# Side-chain swaps in a minibinder against Staphylococcus aureus tryptophan synthase

The target was tryptophan synthase from Staphylococcus aureus.

Target sequence: MTKLFIPYIMGNKDLIENATLLSENGADIIEIGVPFSDPVADGPVIMEAGQQAIKQGITIDYIFEQLEKHGNQIKCQYVLMTYYNIICHYGEQAFFEKCRDTGVYGLIIPDLPFELSQRLKQQFSHYGVKIISLVAMTTDDNV

Starting binder sequence: GEVVEAQMLQGAEVDEDGDLVIARRALTEEEFEELTADSELLVEAEAGDRRLLVFDASNLGPNAFVHALYRDRDDN

Here is the predicted structure of the unmutated complex.
Amino acid sequence: MTKLFIPYIMGNKDLIENATLLSENGADIIEIGVPFSDPVADGPVIMEAGQQAIKQGITIDYIFEQLEKHGNQIKCQYVLMTYYNIICHYGEQAFFEKCRDTGVYGLIIPDLPFELSQRLKQQFSHYGVKIISLVAMTTDDNV
Amino acid sequence: GEVVEAQMLQGAEVDEDGDLVIARRALTEEEFEELTADSELLVEAEAGDRRLLVFDASNLGPNAFVHALYRDRDDN
């Protein structure tokens, strides 16, 4: 059975260096968090990382700029983990166009209702950007 | 000192429709130490001021890894 290693990093000033190291060392896909001020689905560790990135001025525009300029250094696929409000503020079509143009393989949108997920898949499938499910992970060894 | 960029328990599956499903949870330092105490280290890599550790975590869940990514910050 082939296991997929899909590490998570916060989109911060070290994004490209962190992603490059991961991509050179076995990552199959890298999940990049987009900082958000009200991350209702994050736990306290990820929430703190996002707050630090916001204090440093990190935005979705910065992340797209870094991927546009340096994403070719990353030797595996990468996806964005973002809350839906960021996509809405950016403009849905513009967001998907930018994902295509910067090499974003897919999106994880933790607060997205099922119906809206289906609409986005149908409306924007031609950009080649997947919508990926995130589920809870437990530390309990029982199934 | 060292800055922790990530400490994560992660798994992934492909569902019956062929779609990727990711599961993950960020770990406190205490949780990381507990979960990796008896785990096999698969990767230890460095580049510049960064260090990556990847542990097999199949004992914690199917198709699971634990990883930690560090960056050196010298506070002098």

All structures and outcomes reported here were computed with a structural model and, although plausible, have not been checked by experiment.

## 1. Ile22Val/Arg25Glu

Both swaps lay in the binder's strand 2. Ile22 rested against target Ile6, Ile132 and Leu134 and paired its backbone with Ser133 and Val135, while binder Arg25 grazed target Met137 and Thr139.

Predicted affinity fell sharply, and the starting design remained the baseline. The variant could not be placed reliably on the target, so no contacts showed whether the smaller side chain or the reversed charge was responsible.

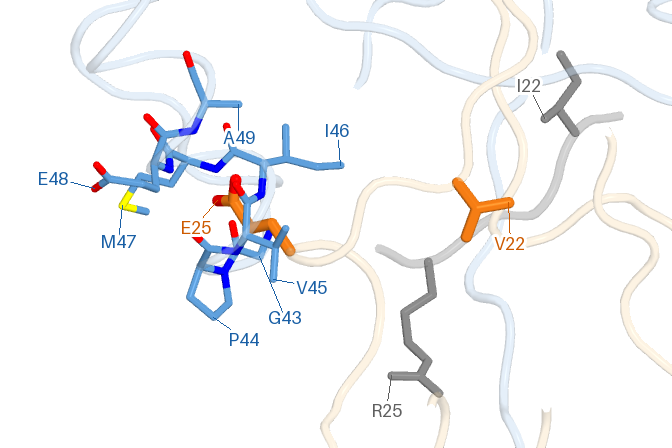
Ile22Val/Arg25Glu overlaid on the baseline pose, with old side chains in gray, new ones in orange and target Gly43 to Ala49 in blue. These views use one predicted model apiece and draw its polar contacts as dashes; the discussion ignores those that don't recur across predictions.

## 2. Arg24Pro/Leu69Gln

Binder Arg24, in strand 2, lay against target Tyr8 and Leu134 and formed a salt bridge with Glu31. Binder Leu69, in strand 5, touched target Asn18.

The variant came out far behind in the prediction, with no dependable bound arrangement. Proline lacks both arginine's charge and a backbone NH, so it probably removed the salt bridge and distorted the strand, although Gln69 may have contributed.

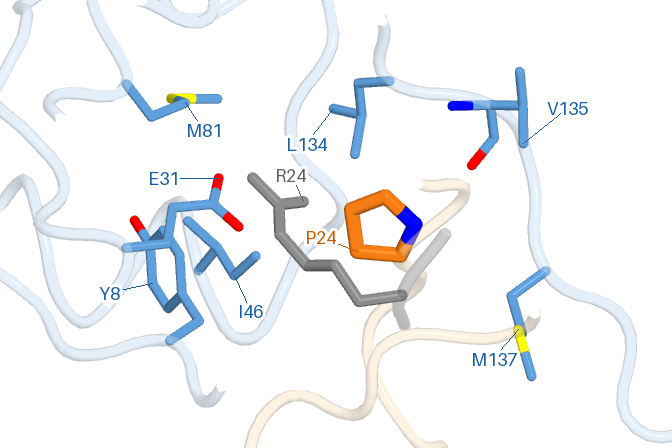
Arg24Pro overlaid on the baseline pose, with target Tyr8, Glu31 and Leu134.

## 3. Ile22Met/Leu60Ile

This step changed binder Ile22, seated against target Ile6, Ile132 and Leu134, and the binder's loop residue Leu60, which skimmed target Thr139.

Predicted affinity was essentially unchanged, and the baseline stood. Met22 preserved the backbone pairing and exchanged target Leu134 for Ile108, while Ile60 only brushed target Val143. The nonpolar patch facing position 22 apparently accepted more than one side-chain shape.

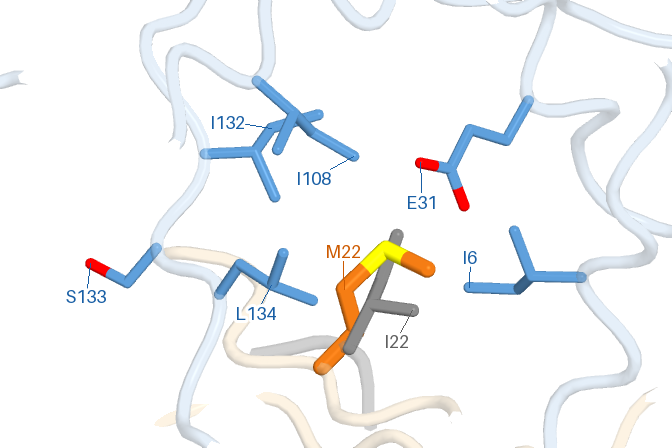
Ile22Met among target Ile6, Ile108, Ile132 and Leu134.

## 4. Leu20Phe/Arg24Gln

In strand 2, binder Leu20 contacted target Ile6 and Ile132, and binder Arg24 engaged target Tyr8, Glu31 and Leu134.

A large fall in predicted affinity ruled the pair out. Phe20 left target Ile6, retained Ile132 and reached Leu4, Ile29 and Tyr105. Gln24 hydrogen-bonded to target Glu31 and the Val135 backbone, but lost the salt bridge and Tyr8. The new contacts seemed a poor substitute for the old, though neither swap was tested alone.

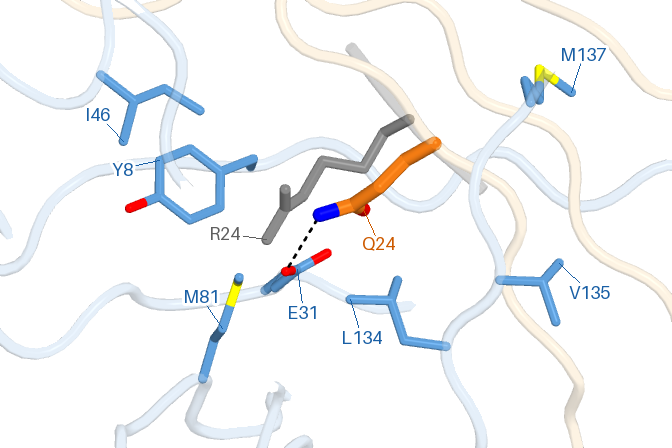
Arg24Gln with target Tyr8, Glu31, Leu134 and Val135.

## 5. Val54Ile/Ser58Thr

Binder Val54, in strand 4, touched target Phe5, and binder Ser58, in a loop, hydrogen-bonded to target Lys3.

The prediction put the variant about level with the baseline, which was retained. Each new residue added a carbon and repeated its predecessor's interaction, suggesting that both sites had spare room but little to gain from filling it.

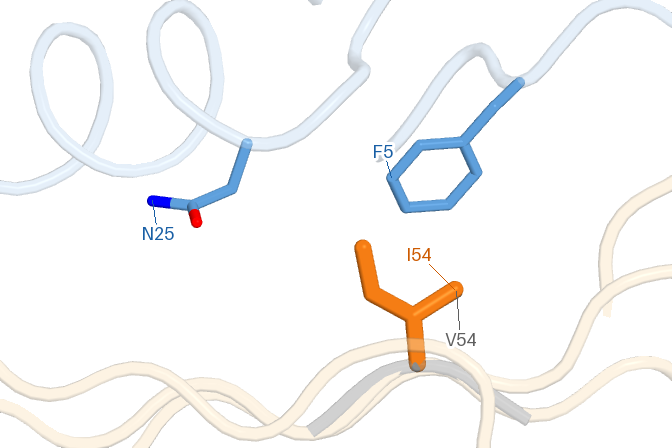
Val54Ile with target Phe5 and Asn25.

## 6. Ala23Tyr/Asp56Tyr

Ala23, in the binder's strand 2, touched target Met137. Asp56, in its strand 4, formed a salt bridge with target Lys3.

This variant came out behind in the prediction and was dropped. Tyr23 added target Val135, and binder Arg24 gained backbone hydrogen bonds, but binder Val21 and Ala26 lost contact with target Val135 and Val45, respectively. Tyr56 merely leaned on target Lys3. The missing charge pair, the added bulk on strand 2, or both could explain the loss.

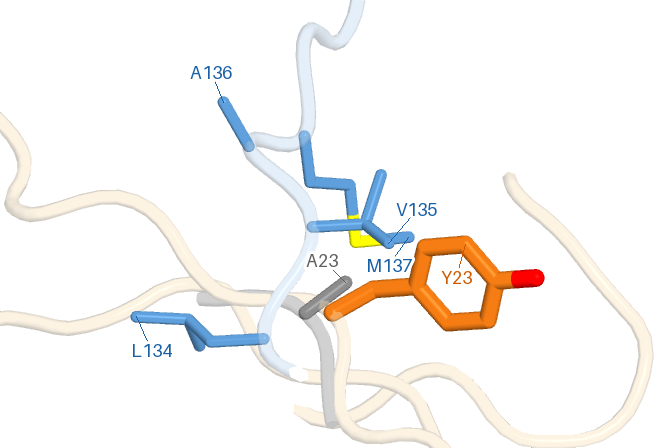
Ala23Tyr beside target Leu134 to Met137.

## 7. Leu27Val/Phe65Tyr

Binder Leu27, in a loop, made glancing contact with target Val45. Binder Phe65, in strand 5, lay against target Lys3 and Phe5.

Predicted affinity rose, and the variant became the baseline. Tyr65 kept both partners and added target Leu4, while Val27 remained peripheral and binder Ala12 eased away from target Ile6. Broader coverage of the target's N-terminal segment may have helped, but the gain could not be assigned to either swap.

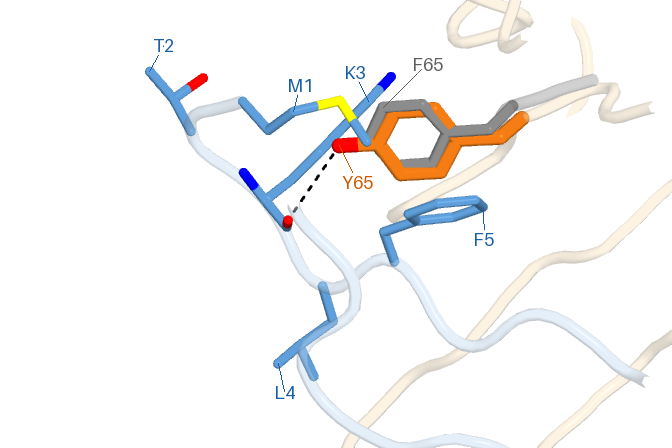
Phe65Tyr beside target Lys3, Leu4 and Phe5.

## 8. Glu5Asp/Leu20Ile

Binder Glu5, in strand 1, hydrogen-bonded to target Asn12 and Asn18 near the like-charged Asp14. Binder Leu20 sat against target Ile6 and Ile132.

The pair came out far behind in the prediction and was discarded. Asp5 kept the bond to target Asn18 but lost Asn12 while staying close to Asp14. Ile20 exchanged target Ile6 for Tyr105. Both swaps preserved chemical class, so reach and branching probably mattered; like Phe20, Ile20 failed to hold target Ile6.

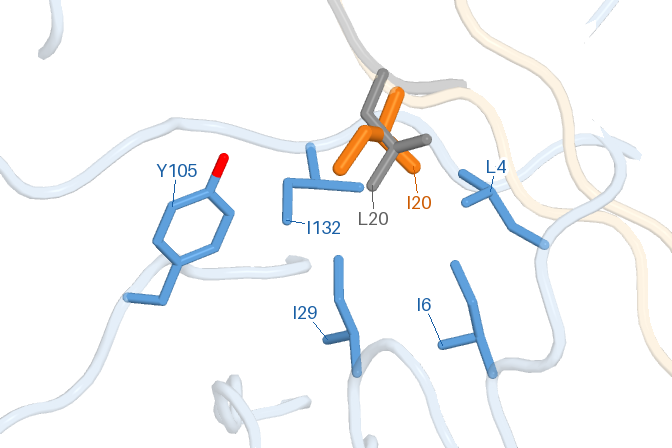
Leu20Ile among target Ile6, Tyr105 and Ile132.

## 9. Ala12Thr/Ala64Tyr

Binder Ala12, in strand 1, lightly touched target Ile6, and the backbone of binder Ala64, in strand 5, hydrogen-bonded to target Lys3.

Predicted affinity fell, leaving the baseline in place. Thr12 settled against target Leu4 and Ile6, and Tyr64 added target Met137. Elsewhere, binder Glu5 and Asn63 lost hydrogen bonds to target Asn12 and Leu4, respectively. The larger side chains may have shifted the binder enough to disturb these polar contacts.

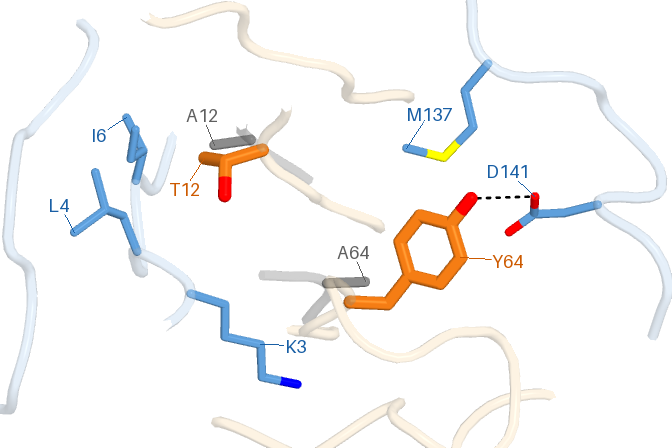
Ala12Thr/Ala64Tyr with target Lys3, Leu4, Ile6 and Met137.

## 10. Asp19Glu/His67Phe

Binder Asp19, in strand 2, had no persistent partner on the target. Binder His67, in strand 5, rested on target Phe5 and Pro7.

The variant came out ahead in the prediction, and both swaps were carried forward. Phe67 kept the same partners, Glu19 remained unengaged, and binder Ala12 regained target Ile6. A fully nonpolar ring plausibly suited the phenylalanine and proline surface better than polar histidine, though an indirect effect of Glu19 was not excluded.

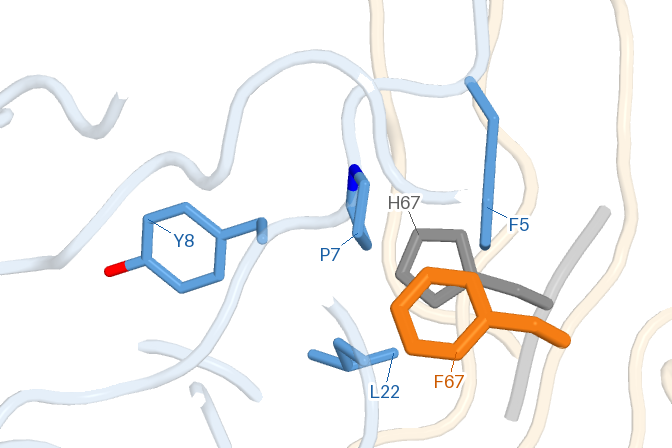
His67Phe with target Phe5, Pro7, Tyr8 and Leu22.

## 11. Arg24Pro/Leu60Thr

Binder Arg24 still engaged target Tyr8, Glu31 and Leu134, and binder Leu60 now lay against target Val143.

Predicted affinity fell steeply, and neither swap was kept. Pro24 touched target Glu31 and Leu134 but lost the salt bridge and Tyr8, and Thr60 made no lasting contact. Binder Ile22 also lost its backbone bond to target Ser133, consistent with proline disrupting the strand. Every replacement of Arg24 had accompanied a large loss, which pointed to the arginine despite the differing partner swaps.

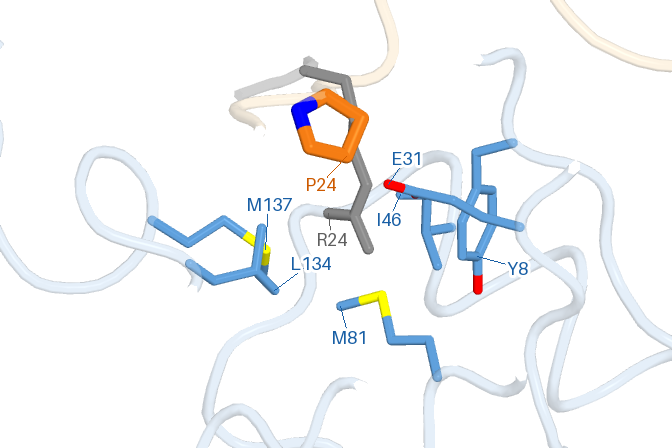
Arg24Pro with target Tyr8, Glu31 and Leu134.

## 12. Ala23Ser/Tyr65Phe

Before this step, binder Ala23 touched target Met137, and binder Tyr65 touched target Lys3 and Phe5.

The prediction showed no appreciable change, so the baseline stayed. Ser23 added target Val135, and Phe65 kept both of the tyrosine's partners. The hydroxyl at position 65 therefore looked dispensable here, which cautioned against crediting it for step 7.

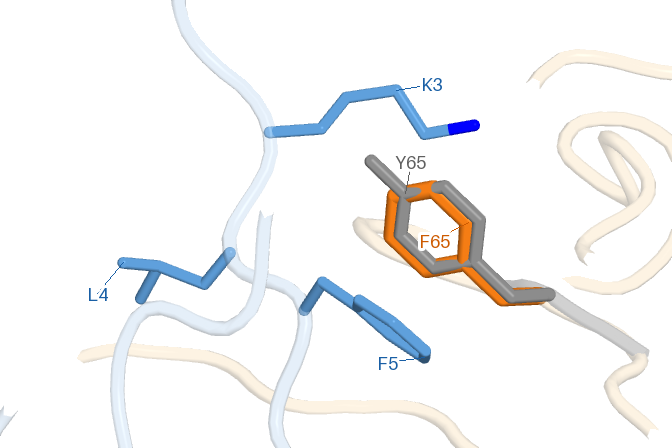
Tyr65Phe beside target Lys3, Leu4 and Phe5.

## 13. Ala6Ser/Gly11Ser

Both positions lay in the binder's strand 1, where Ala6 grazed target Tyr8 and Ile9, and binder Gly11 just reached target Met137.

Predicted affinity rose, giving a new baseline. Ser6 hydrogen-bonded to the backbone of target Tyr8, while Ser11 stayed marginal. Binder Met8, Gln10 and Ala45 gained contacts with target Ile46, Leu4 and Asn25, respectively, as binder Asn63 withdrew from target Lys3 and Leu4. The new serine bond was a likely contributor, but replacing flexible glycine may also have steadied the strand.

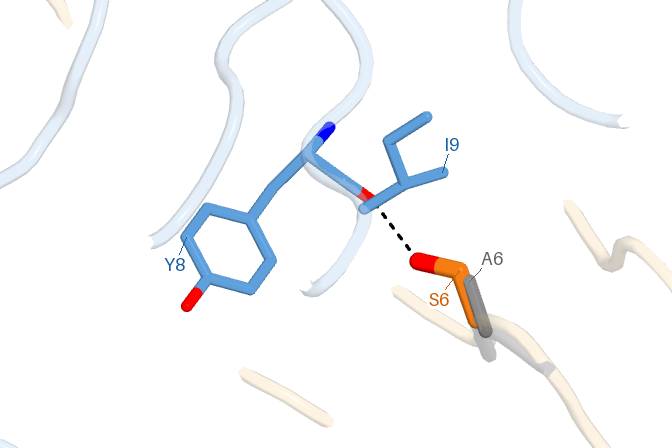
Ala6Ser beside target Tyr8 and Ile9.

## 14. Ile22Val/Arg51Asn

Binder Ile22 occupied the patch formed by target Ile6, Ile132 and Leu134. Binder Arg51, in strand 4, brushed target Leu21.

The variant came out roughly even in the prediction and was not adopted. Val22 lost the side-chain contacts but kept its backbone bonds to target Ser133 and Val135. Asn51 remained peripheral, while binder Arg50 gained packing against target Asn18 and Leu21. Backbone pairing thus seemed the more important role of position 22. In hindsight, Arg25Glu was the likelier cause of the loss in step 1, although the baseline had since changed.

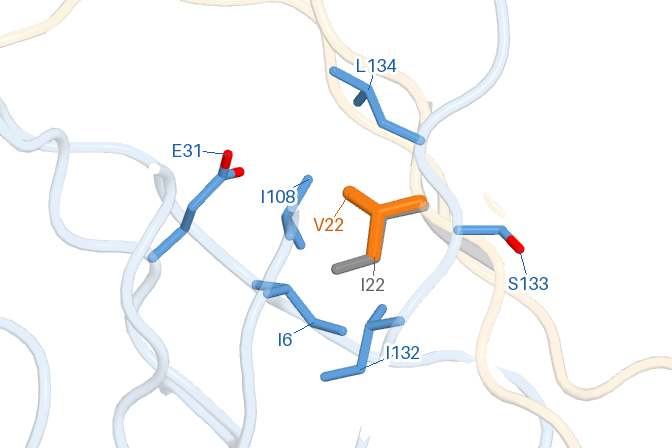
Ile22Val among target Ile6, Ile132, Ser133 and Leu134.

## 15. Ser6Asp/Arg50Met

Binder Ser6 bonded to the backbone of target Tyr8. Binder Arg50, in strand 4, formed salt bridges with target Asp14 and Glu17 and a hydrogen bond with Asn18.

With these swaps predicted affinity fell, and the baseline held. Asp6 lost the backbone bond, and Met50 offered only packing against target Glu17 and Leu21. Binder Glu5 also lost its hydrogen bonds. Binder Arg71 and Arg73 formed new salt bridges, apparently without compensating. Removing a positive charge and adding a negative one probably suited this acidic region poorly.

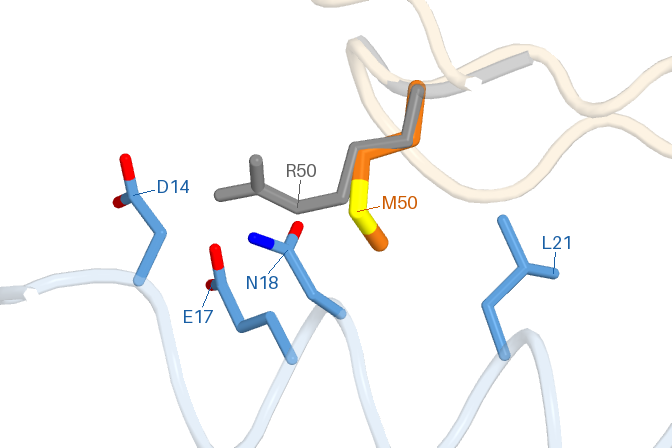
Arg50Met with target Asp14, Glu17, Asn18 and Leu21.

## 16. Leu9Ser/Asn63Lys

Binder Leu9, in strand 1, contacted target Met137, and binder Asn63, in a loop, skimmed target Thr2 and Lys3.

Predicted affinity held steady, and the swaps were set aside. Ser9 had no consistent target contact, and Lys63 remained as marginal as the asparagine. The leucine's contact appeared to contribute little.

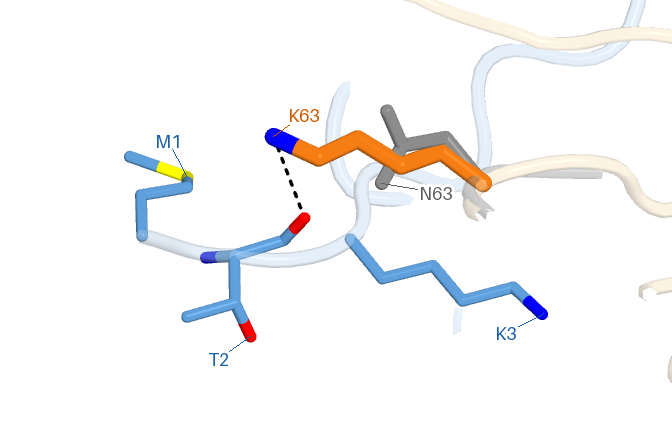
Asn63Lys near target Met1, Thr2 and Lys3.

## 17. Glu46Phe/Tyr65Trp

Binder Glu46, in strand 3, grazed target Leu21, while binder Tyr65 covered target Lys3, Leu4 and Phe5.

Neither design came out clearly ahead in the prediction, so the baseline was kept. Trp65 retained those partners and hydrogen-bonded to the backbone of target Leu4. Phe46 found no stable partner, and binder Ala45 lost target Asn25. Position 65 seemed to accommodate each aromatic ring tried, with no evident reward for the extra bond.

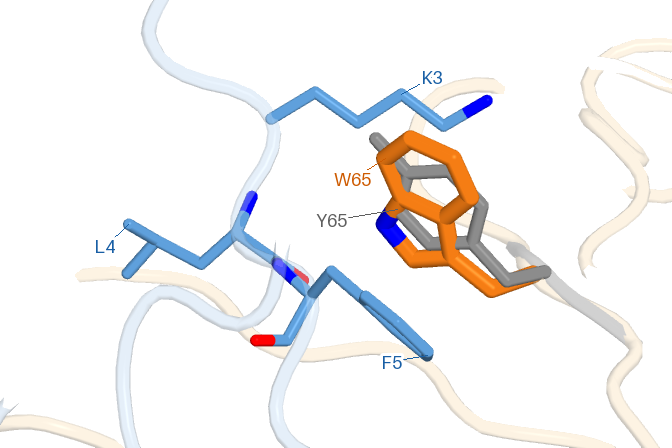
Tyr65Trp beside target Lys3, Leu4 and Phe5.

## Final design

The best design was the baseline established in step 13. It carried Ala6Ser/Gly11Ser/Asp19Glu/Leu27Val/Phe65Tyr/His67Phe, came out far ahead of the start in the prediction, and had a confidently modelled interface.

Final binder sequence: GEVVESQMLQSAEVDEDGELVIARRAVTEEEFEELTADSELLVEAEAGDRRLLVFDASNLGPNAYVFALYRDRDDN

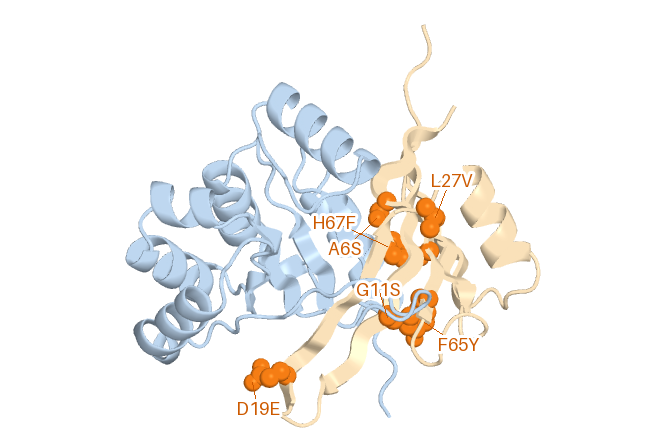
The final complex, with the target in pale blue, the binder in pale orange and side chains that differ from the start as orange spheres.

## What the predictions favored

Because swaps came in pairs, preferences at single positions remained inferences. The predictions favored a binder whose strand 2 paired with the backbone of target Ser133 and Val135 through position 22, where isoleucine, methionine and, in one of two variants, valine were tolerated. The flanking positions looked stricter: leucine at 20, to reach both Ile6 and Ile132 of the target, and arginine at 24, to span target Tyr8 and Leu134 and pair with Glu31.

Along the target's N-terminal segment, the favored binder had an aromatic ring at 65, phenylalanine at 67 against target Phe5 and Pro7, aspartate at 56 for target Lys3, and serine at 6 for the backbone of target Tyr8. It met the acidic target Asp14 and Glu17 with arginine at 50, and reached target Asn12 and Asn18 with glutamate at 5.

The predictions argued against proline in strand 2, replacing Leu20, shortening Glu5, removing the charges at binder positions 24, 50 or 56, and possibly placing an acid at 25. Variants with tyrosine in place of alanine at 23 or 64 also came out behind despite new contacts. Overall, the predictions favored modest swaps that left the existing salt bridges and strand pairing intact.